# Side-chain replacements in a minibinder against a DUF4279 protein

A phenylalanine near the target's C-terminus stood out in the starting complex, where both a helix and a strand of the binder gathered around it. The target was a DUF4279 domain-containing protein from an unclassified Microbacterium, and the binder had 93 residues.

Target sequence: MIDHDRATLAIYSESRTVAEITASLLLEPTEAANIGEQTRSGRAGRAHKPEYLTYQRTTWLLDVTARSTSDDEGVNALRRLVDIALPTAAALESLRGDCETVIWWSGDSTNTQGTFVFPSSLIKDLAAIGCEVRGTVFLDDHDAGRDGVEFRFDD

Starting binder: MKYLLVLDAERIARALRRALAKRGMKVIIEVEEDKEKNTLTFYVQDLRNPQEVRGITAPTLVEVDEDGNGEKQEVTVIFTVKDGKAEPTVKKR

Folding the sequences together gives this model.
């Protein structure tokens, strides 16, 4: 089962600023950068590709994380994010003219299987918000089938 | 005498994901293979902020010394990552 999940309301724009998005939603982001600002790779001077040095779009992120127990549906952070975002659905729709809006969701499990439930009420509210949900699940694969490759980081 | 060990891209990628997970990192990894240079480049994206991308380049061919008896032995290739490059070191077992 999923024992932790994360949900992020993400807004990307080539033309809007962080301040404009914040003012439109009346929500403070947890992480944000305007188009042209340096990324972490840009500040470090690492350039596998030049487009990784700076933000190619204004990026506005509101991040929520939560724990789950076996009694839960594995989506506590997503439910909480949806509750925050649902009152802003009209503002989100007005932003879609020149912004991309996305909900990133991820779930973690300490097992090789991670179950979750999207209740019908959550699905209805997601539809009202209008963001596509992009999901990733992280499982403990207990992988003993490695053929002798390891990584170490000398950061 | 030396021989070349050819590393499978999927095994390198899986090992990288495991190492990043041990560091507490949640990422999406995109892989680009350069068959002329015999390298893989991994574009490691922060899951919550996908415009935060880190590149890591690793070779797919690694030189290995024979054990002096002419027999193949099981080895571990350890990639040490520094400044976006994964440099291999070969260890037995």
């Amino acid at each position: 089962m999923i024992d932790h999940d994360r949900a992020t309301l993400a807004i990307y724009s080539e033309s809007r600023t962080v301040a404009e998005i914040t003012a439109s939603l009346l929500l403070e982001p947890t992480e944000a950068a305007n188009i042209g600002e340096q990324t972490r790779s840009g500040r470090a001077g690492r350039a596998h590709k030049p487009e990784y040095l700076t933000y190619q779009r204004t990026t506005w992120l509101l991040d929520v994380t939560a724990r789950s127990t076996s009694d839960d549906e594995g989506v506590n952070a997503l439910r909480r994010l949806v509750d925050i975002a649902l009152p802003t659905a009209a503002a989100l729709e007005s932003l879609r003219g020149d912004c991309e809006t996305v909900i990133w969701w991820s779930g973690d499990s300490t097992n090789t299987q991670g179950t979750f439930v999207f209740p019908s009420s959550l699905i209805k509210d997601l539809a009202a918000i209008g963001c596509e949900v992009r999901g990733t699940v992280f499982l403990d694969d207990h992988d003993a089938g490695r053929d002798g490759v390891e990584f170490r980081f000398d950061d | 005498m030396k021989y070349l060990l050819v590393l499978d891209a999927e095994r390198i990628a899986r090992a990288l994901r495991r190492a990043l997970a041990k560091r507490g990192m949640k990422v999406i990894i995109e892989v680009e293979e350069d068959k002329e240079k015999n390298t893989l480049t991994f574009y490691v994206q922060d899951l919550r902020n996908p415009q935060e991308v880190r590149g890591i380049t690793a070779p797919t061919l690694v030189e290995v010394d024979e054990d002096g008896n002419g027999e193949k032995q099981e080895v571990t290739v350890i990639f040490t990552v520094k400044d976006g490059k994964a440099e291999p070191t070969v260890k037995k077992r």

All structures and binding effects here came from prediction, with no laboratory measurement. Each design was built on and compared with the incumbent, the best design up to that point. Replaced residues belong to the binder, and their contact partners to the target.

## Glu74Arg

Loop residue Glu74 had no lasting contact with the target. Predicted binding under Glu74Arg was preserved, and the starting binder remained the incumbent. Arginine found no partner either, which probably made the charge reversal unimportant.

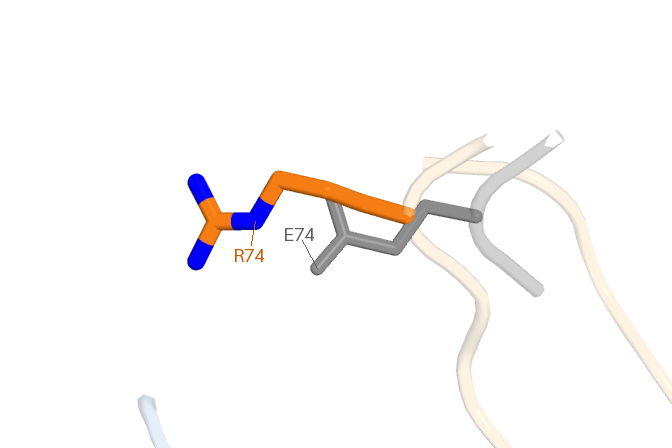
Glu74Arg, with no target residue near enough to draw; close-ups show old side chains in gray, new ones in orange and target residues in blue. Only one of the repeated predictions is pictured each time, with dashes for its possible hydrogen bonds; only those that persist from model to model count as bonds in the text.

## Arg54His/Phe79Arg

Strand residue Arg54 lay against Phe153 and formed a salt bridge with Asp155. Phe79 packed on Val149 and Phe151 while pairing its backbone with Glu150 and Arg152. The double replacement was predicted to weaken binding greatly and was dropped.

The binder shifted: His54 met Arg40 and Ser41, while Arg79 lost the strand pairing and only grazed Asp154. Putting a charge against a hydrophobic patch was a plausible cause, though the two replacements were not separated.

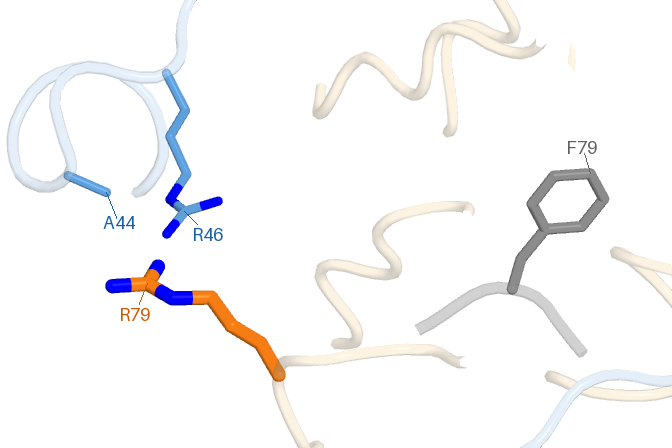
Phe79Arg near target Ala44 and Arg46, with the old binder overlaid on the new pose.

## Thr57Leu

Thr57, on a strand, hydrogen-bonded to His48. The replacement was neutral for predicted affinity and was not kept. Leucine lost that bond and made no stable contact, suggesting that the bond was dispensable.

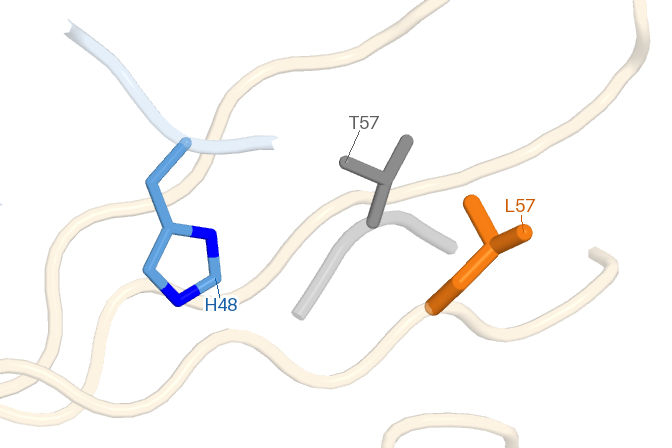
Thr57Leu beside target His48.

## Leu47Tyr

Loop residue Leu47 rested on Phe138. Leu47Tyr was likely neutral for modelled binding, so the incumbent stood. Tyrosine packed on Trp104, Trp105, Ser106 and Thr136 and hydrogen-bonded to the target backbone. These added contacts did not explain the flat result.

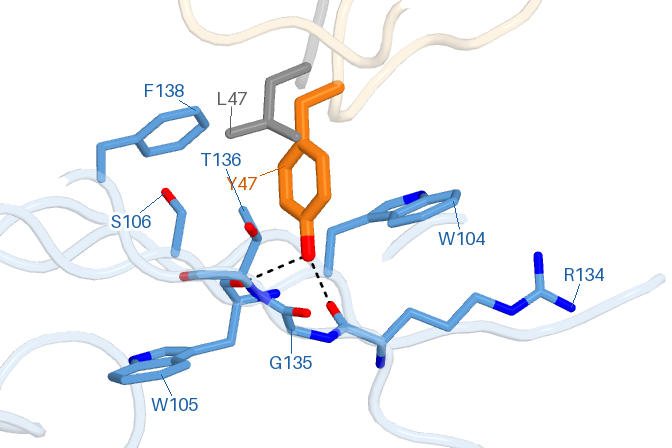
Leu47Tyr among target Trp104, Trp105, Ser106, Arg134, Thr136 and Phe138.

## Ala19Asp

Ala19, in the first helix, touched Phe151. Computationally, the Ala19Asp binder bound comparably to the incumbent, which was retained. Aspartate still packed on Phe151 and hydrogen-bonded to its backbone, perhaps offsetting the cost of a charge beside the ring.

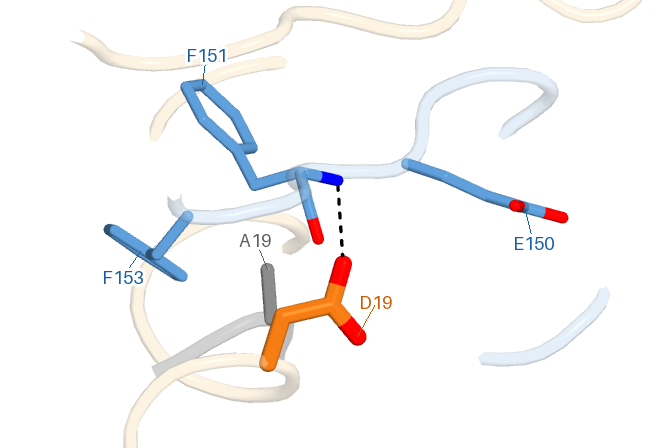
Ala19Asp near target Glu150, Phe151 and Phe153.

## Ile12Met

Ile12 met Phe151 from the same helix. The predicted effect of Ile12Met was neutral, and it was set aside. Methionine kept the contact, so either hydrophobic side chain seemed adequate.

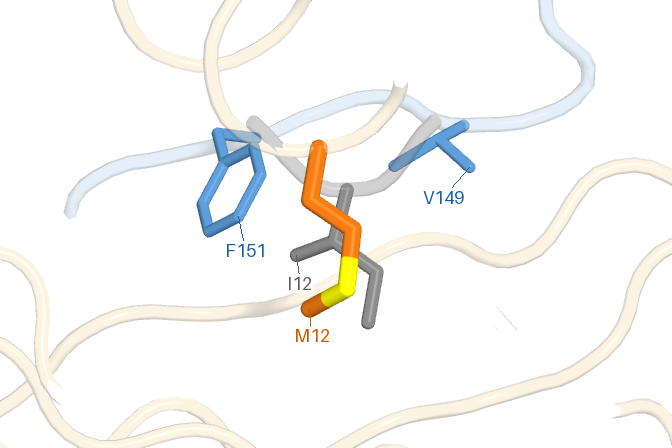
Ile12Met near target Val149 and Phe151.

## Arg14Tyr/Glu52Trp

Helix residue Arg14 had no persistent partner. Strand residue Glu52 packed on Thr39, Arg40 and Tyr55, hydrogen-bonded to Tyr55 and the Arg40 backbone, and formed a salt bridge with Arg40. Predicted binding under this pair was severely impaired, and it was discarded.

Tyr14 only brushed Asp147, while Trp52 lay against Ser41, Ala47 and Tyr52. Losing the carboxylate's polar network was the likelier cause, although Arg14Tyr could have contributed.

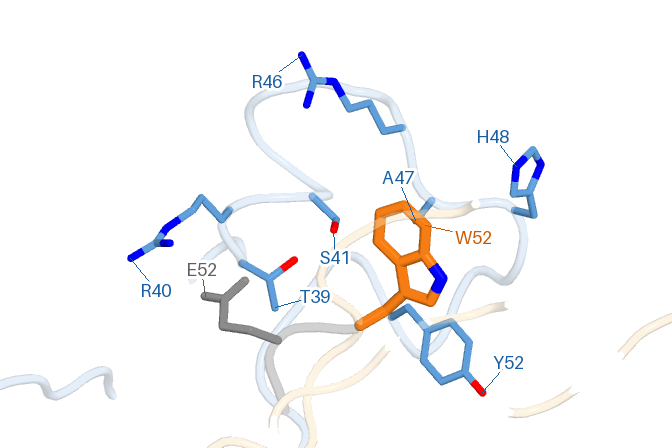
Glu52Trp among target Thr39, Arg40, Ser41, Ala47 and Tyr52.

## Val81Leu

Strand residue Val81 packed on Phe151 and Phe153 and paired its backbone with Arg152 and Asp154. Val81Leu was expected to leave binding about unchanged and was not adopted. Leucine kept only the Phe153 and Arg152 contacts, apparently enough at this end of the strand.

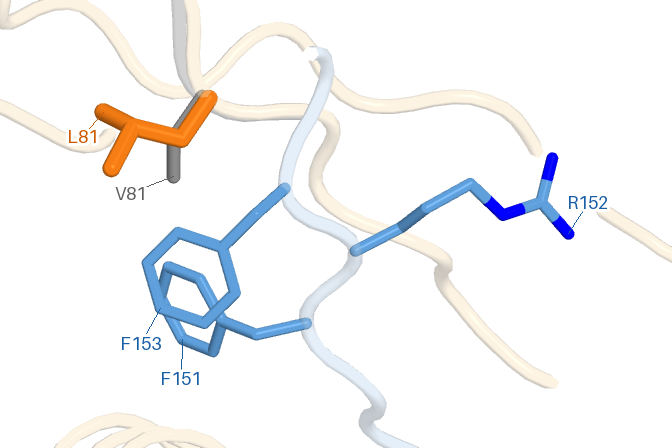
Val81Leu beside target Phe151, Arg152 and Phe153.

## Arg23Ala/Ile78Val

Loop residue Arg23 leaned on Phe153, and strand residue Ile78 on Arg152. Together the replacements were neutral for predicted affinity, leaving the incumbent in place. Ala23 lost contact while Val78 still reached Arg152, suggesting that neither position needed its full length.

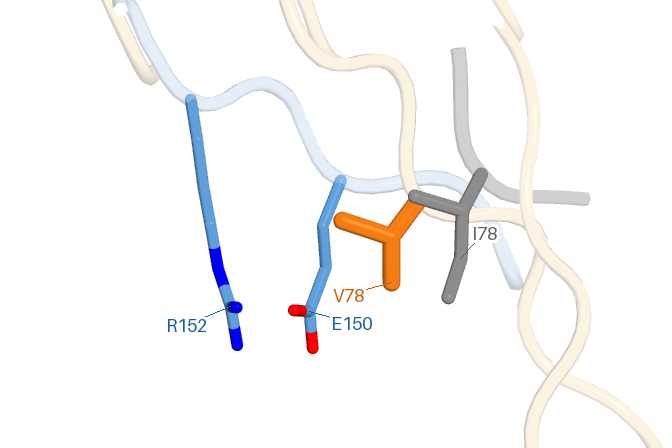
Ile78Val near target Glu150 and Arg152.

## Leu16Tyr

Leu16 packed on Phe151 from the first helix. In the model, Leu16Tyr was highly beneficial for binding, and this design became the incumbent.

Tyrosine reached both Phe151 and Phe153, and its broad ring probably covered the aromatic pair better than leucine could. Contacts also changed elsewhere: binder Ala21 gained Phe138 and Met25 gained Trp104, while Lys26 lost its salt bridge with Asp108.

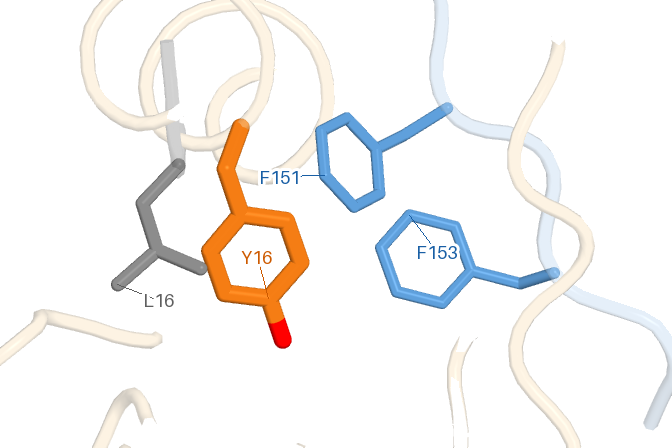
Leu16Tyr against target Phe151 and Phe153.

## Arg48Tyr/Lys82Arg

Loop residue Arg48 hydrogen-bonded to Thr8, packed on Thr8 and Trp104, and formed a salt bridge with Asp63, despite the like charge of nearby Arg6. Its backbone bonded to Tyr12. Strand residue Lys82 touched Asp154. Computationally, the double replacement bound far less favorably than the incumbent and was abandoned.

Arg82 gained a salt bridge with Asp154, but Tyr48 made only glancing contacts. The lost Arg48 network probably accounted for the decline, though this pair alone could not establish that.

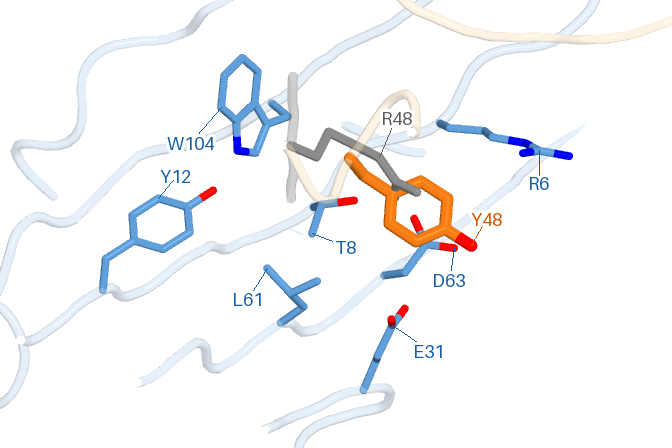
Arg48Tyr among target Arg6, Thr8, Tyr12, Asp63 and Trp104.

## Glu52Arg/Phe79Met

Glu52 still hydrogen-bonded to Tyr55 and the Arg40 backbone, and Phe79 still covered Val149 and Phe151. The predicted effect on binding was a large reduction, so neither replacement was kept.

Arg52 had no stable contact, plausibly because a positive side chain suited the surroundings of Arg40 poorly. Met79 retained the strand pairing and Phe151 but lost Val149. Position 52 was the stronger suspect, without being isolated.

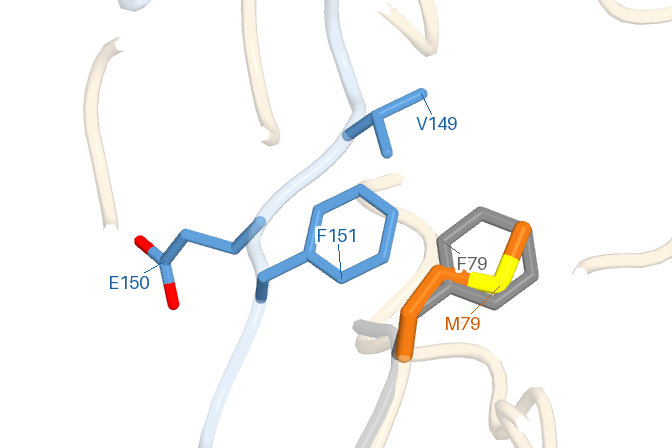
Phe79Met near target Val149, Glu150 and Phe151, with the old binder overlaid on the new pose.

## Ala15Asn/Phe79Tyr

Helix residue Ala15 and strand residue Phe79 both packed on Val149 and Phe151. Predicted binding under Ala15Asn/Phe79Tyr was improved, and both replacements were carried forward on top of Leu16Tyr.

Asn15 kept the packing and added a hydrogen bond to Asp147, while Tyr79 preserved the phenylalanine's contacts. The new bond offered a reasonable explanation, but the credit belonged to the pair.

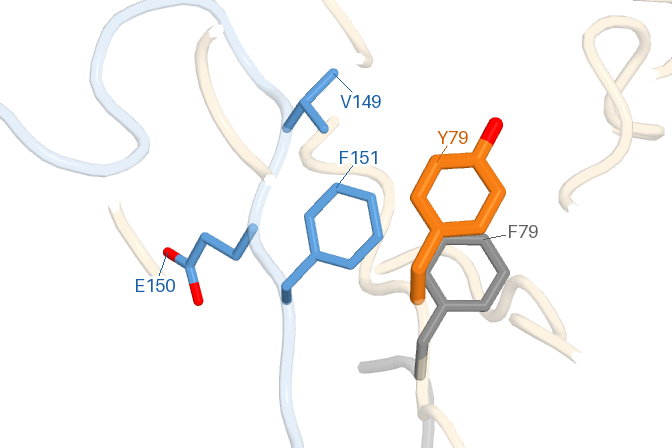
Phe79Tyr beside target Val149, Glu150 and Phe151.

## Asn15Leu

Asn15 linked polar Asp147 with hydrophobic Val149 and Phe151. Asn15Leu was predicted to weaken binding sharply, so asparagine stayed.

Leucine touched Asp147 and Val149 but lost the hydrogen bond and the Phe151 contact. Since alanine had reached Phe151 without that bond, leucine's branched bulk probably fitted poorly as well.

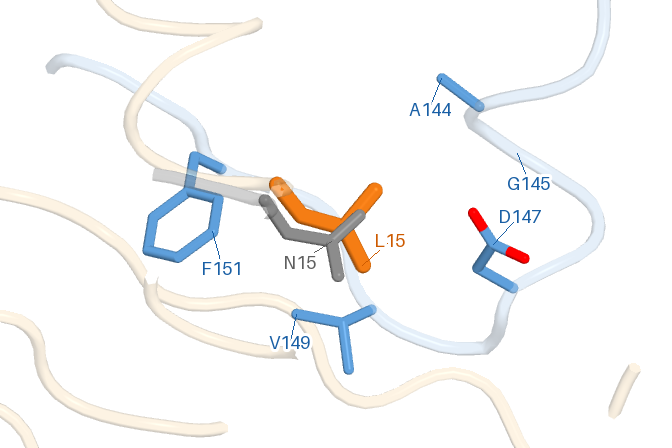
Asn15Leu near target Asp147, Val149 and Phe151.

## Ala21Ile/Arg48Gln

Helix residue Ala21 sat on Phe138. Arg48 now packed on Arg6, Thr8 and Trp104 and hydrogen-bonded to Thr8, Ser106 and, through its backbone, Tyr12. The pair greatly reduced predicted affinity and was not retained.

Ile21 scarcely reached Phe138, and Gln48 engaged only Arg6. Binder Met25 also lost Trp104 and Ser106. Glutamine may have been too short to replace arginine, but either replacement could have done harm.

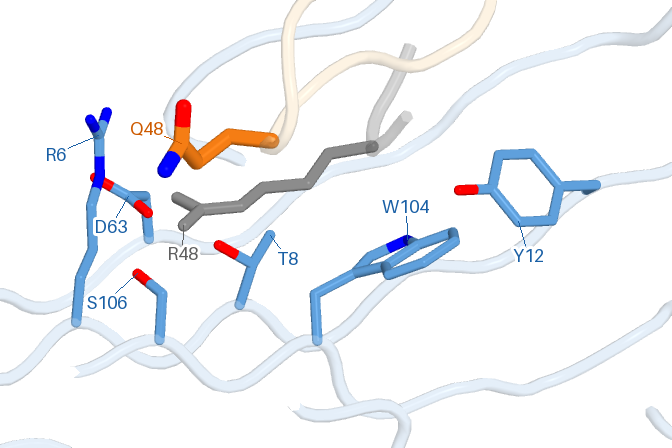
Arg48Gln among target Arg6, Thr8, Tyr12, Trp104 and Ser106.

## Arg48Ile

Arg48, with those same contacts, was replaced alone. The model made Arg48Ile strongly detrimental to binding, and the incumbent held.

Isoleucine kept the packing and the backbone bond to Tyr12 but lost the bonds to Thr8 and Ser106. Binder Ala21 and Met25 lost contacts too. Together with the tyrosine and glutamine designs, this suggested that the site needed arginine's reach and hydrogen-bond donors, even beside Arg6.

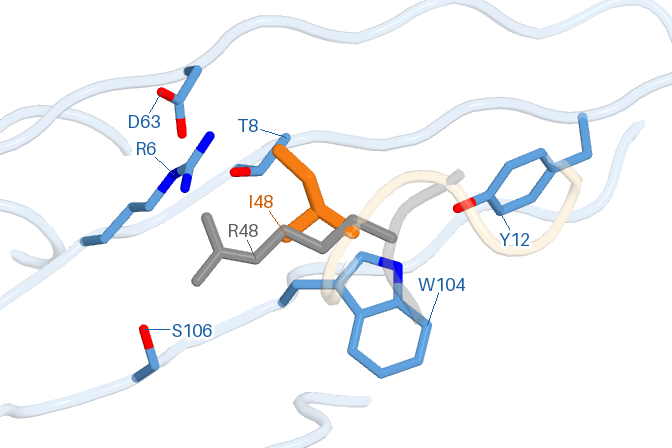
Arg48Ile among target Arg6, Thr8, Tyr12, Trp104 and Ser106.

## The resulting binder

The best design carried Ala15Asn/Leu16Tyr/Phe79Tyr. It was predicted to bind far better than the starting binder, with a confidently modelled interface.

Final binder: MKYLLVLDAERIARNYRRALAKRGMKVIIEVEEDKEKNTLTFYVQDLRNPQEVRGITAPTLVEVDEDGNGEKQEVTVIYTVKDGKAEPTVKKR

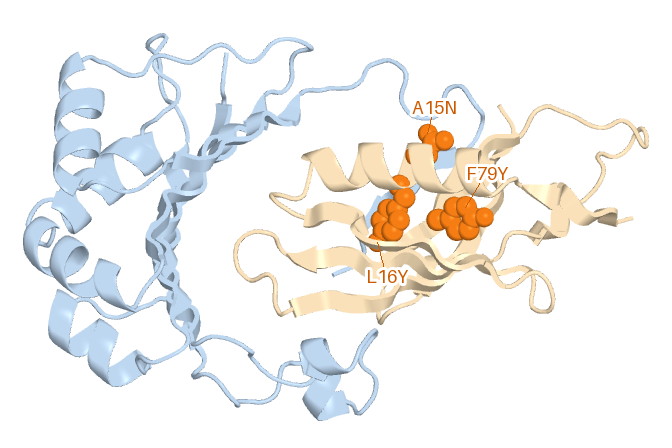
The final complex, with the target in pale blue, the binder in pale orange and side chains differing from the start as orange spheres.

## What the predictions favored

The predictions favored covering target Val149, Phe151 and Phe153 with both helix and strand. Tyrosine at binder position 16 gave the clearest gain. Position 79 suited an aromatic ring, within a strand whose residues 77, 79 and 81 paired with the target backbone from Gly148 to Asp154. Position 15 suited a compact asparagine able to bond to Asp147.

On the polar side, the predictions favored keeping binder Arg48 against target Thr8, Trp104 and Ser106. They also favored Glu52 beside target Arg40 and Tyr55, although it was only ever replaced in pairs.

Leucine at 15 and isoleucine at 48 were each disfavored alone. Designs with tyrosine or glutamine at 48, tryptophan or arginine at 52, or arginine or methionine at 79 also fared poorly, each alongside a second replacement. Positions 12, 19, 23, 47, 57, 74, 78 and 81 tolerated the replacements tried without predicted gain, even where contacts were added.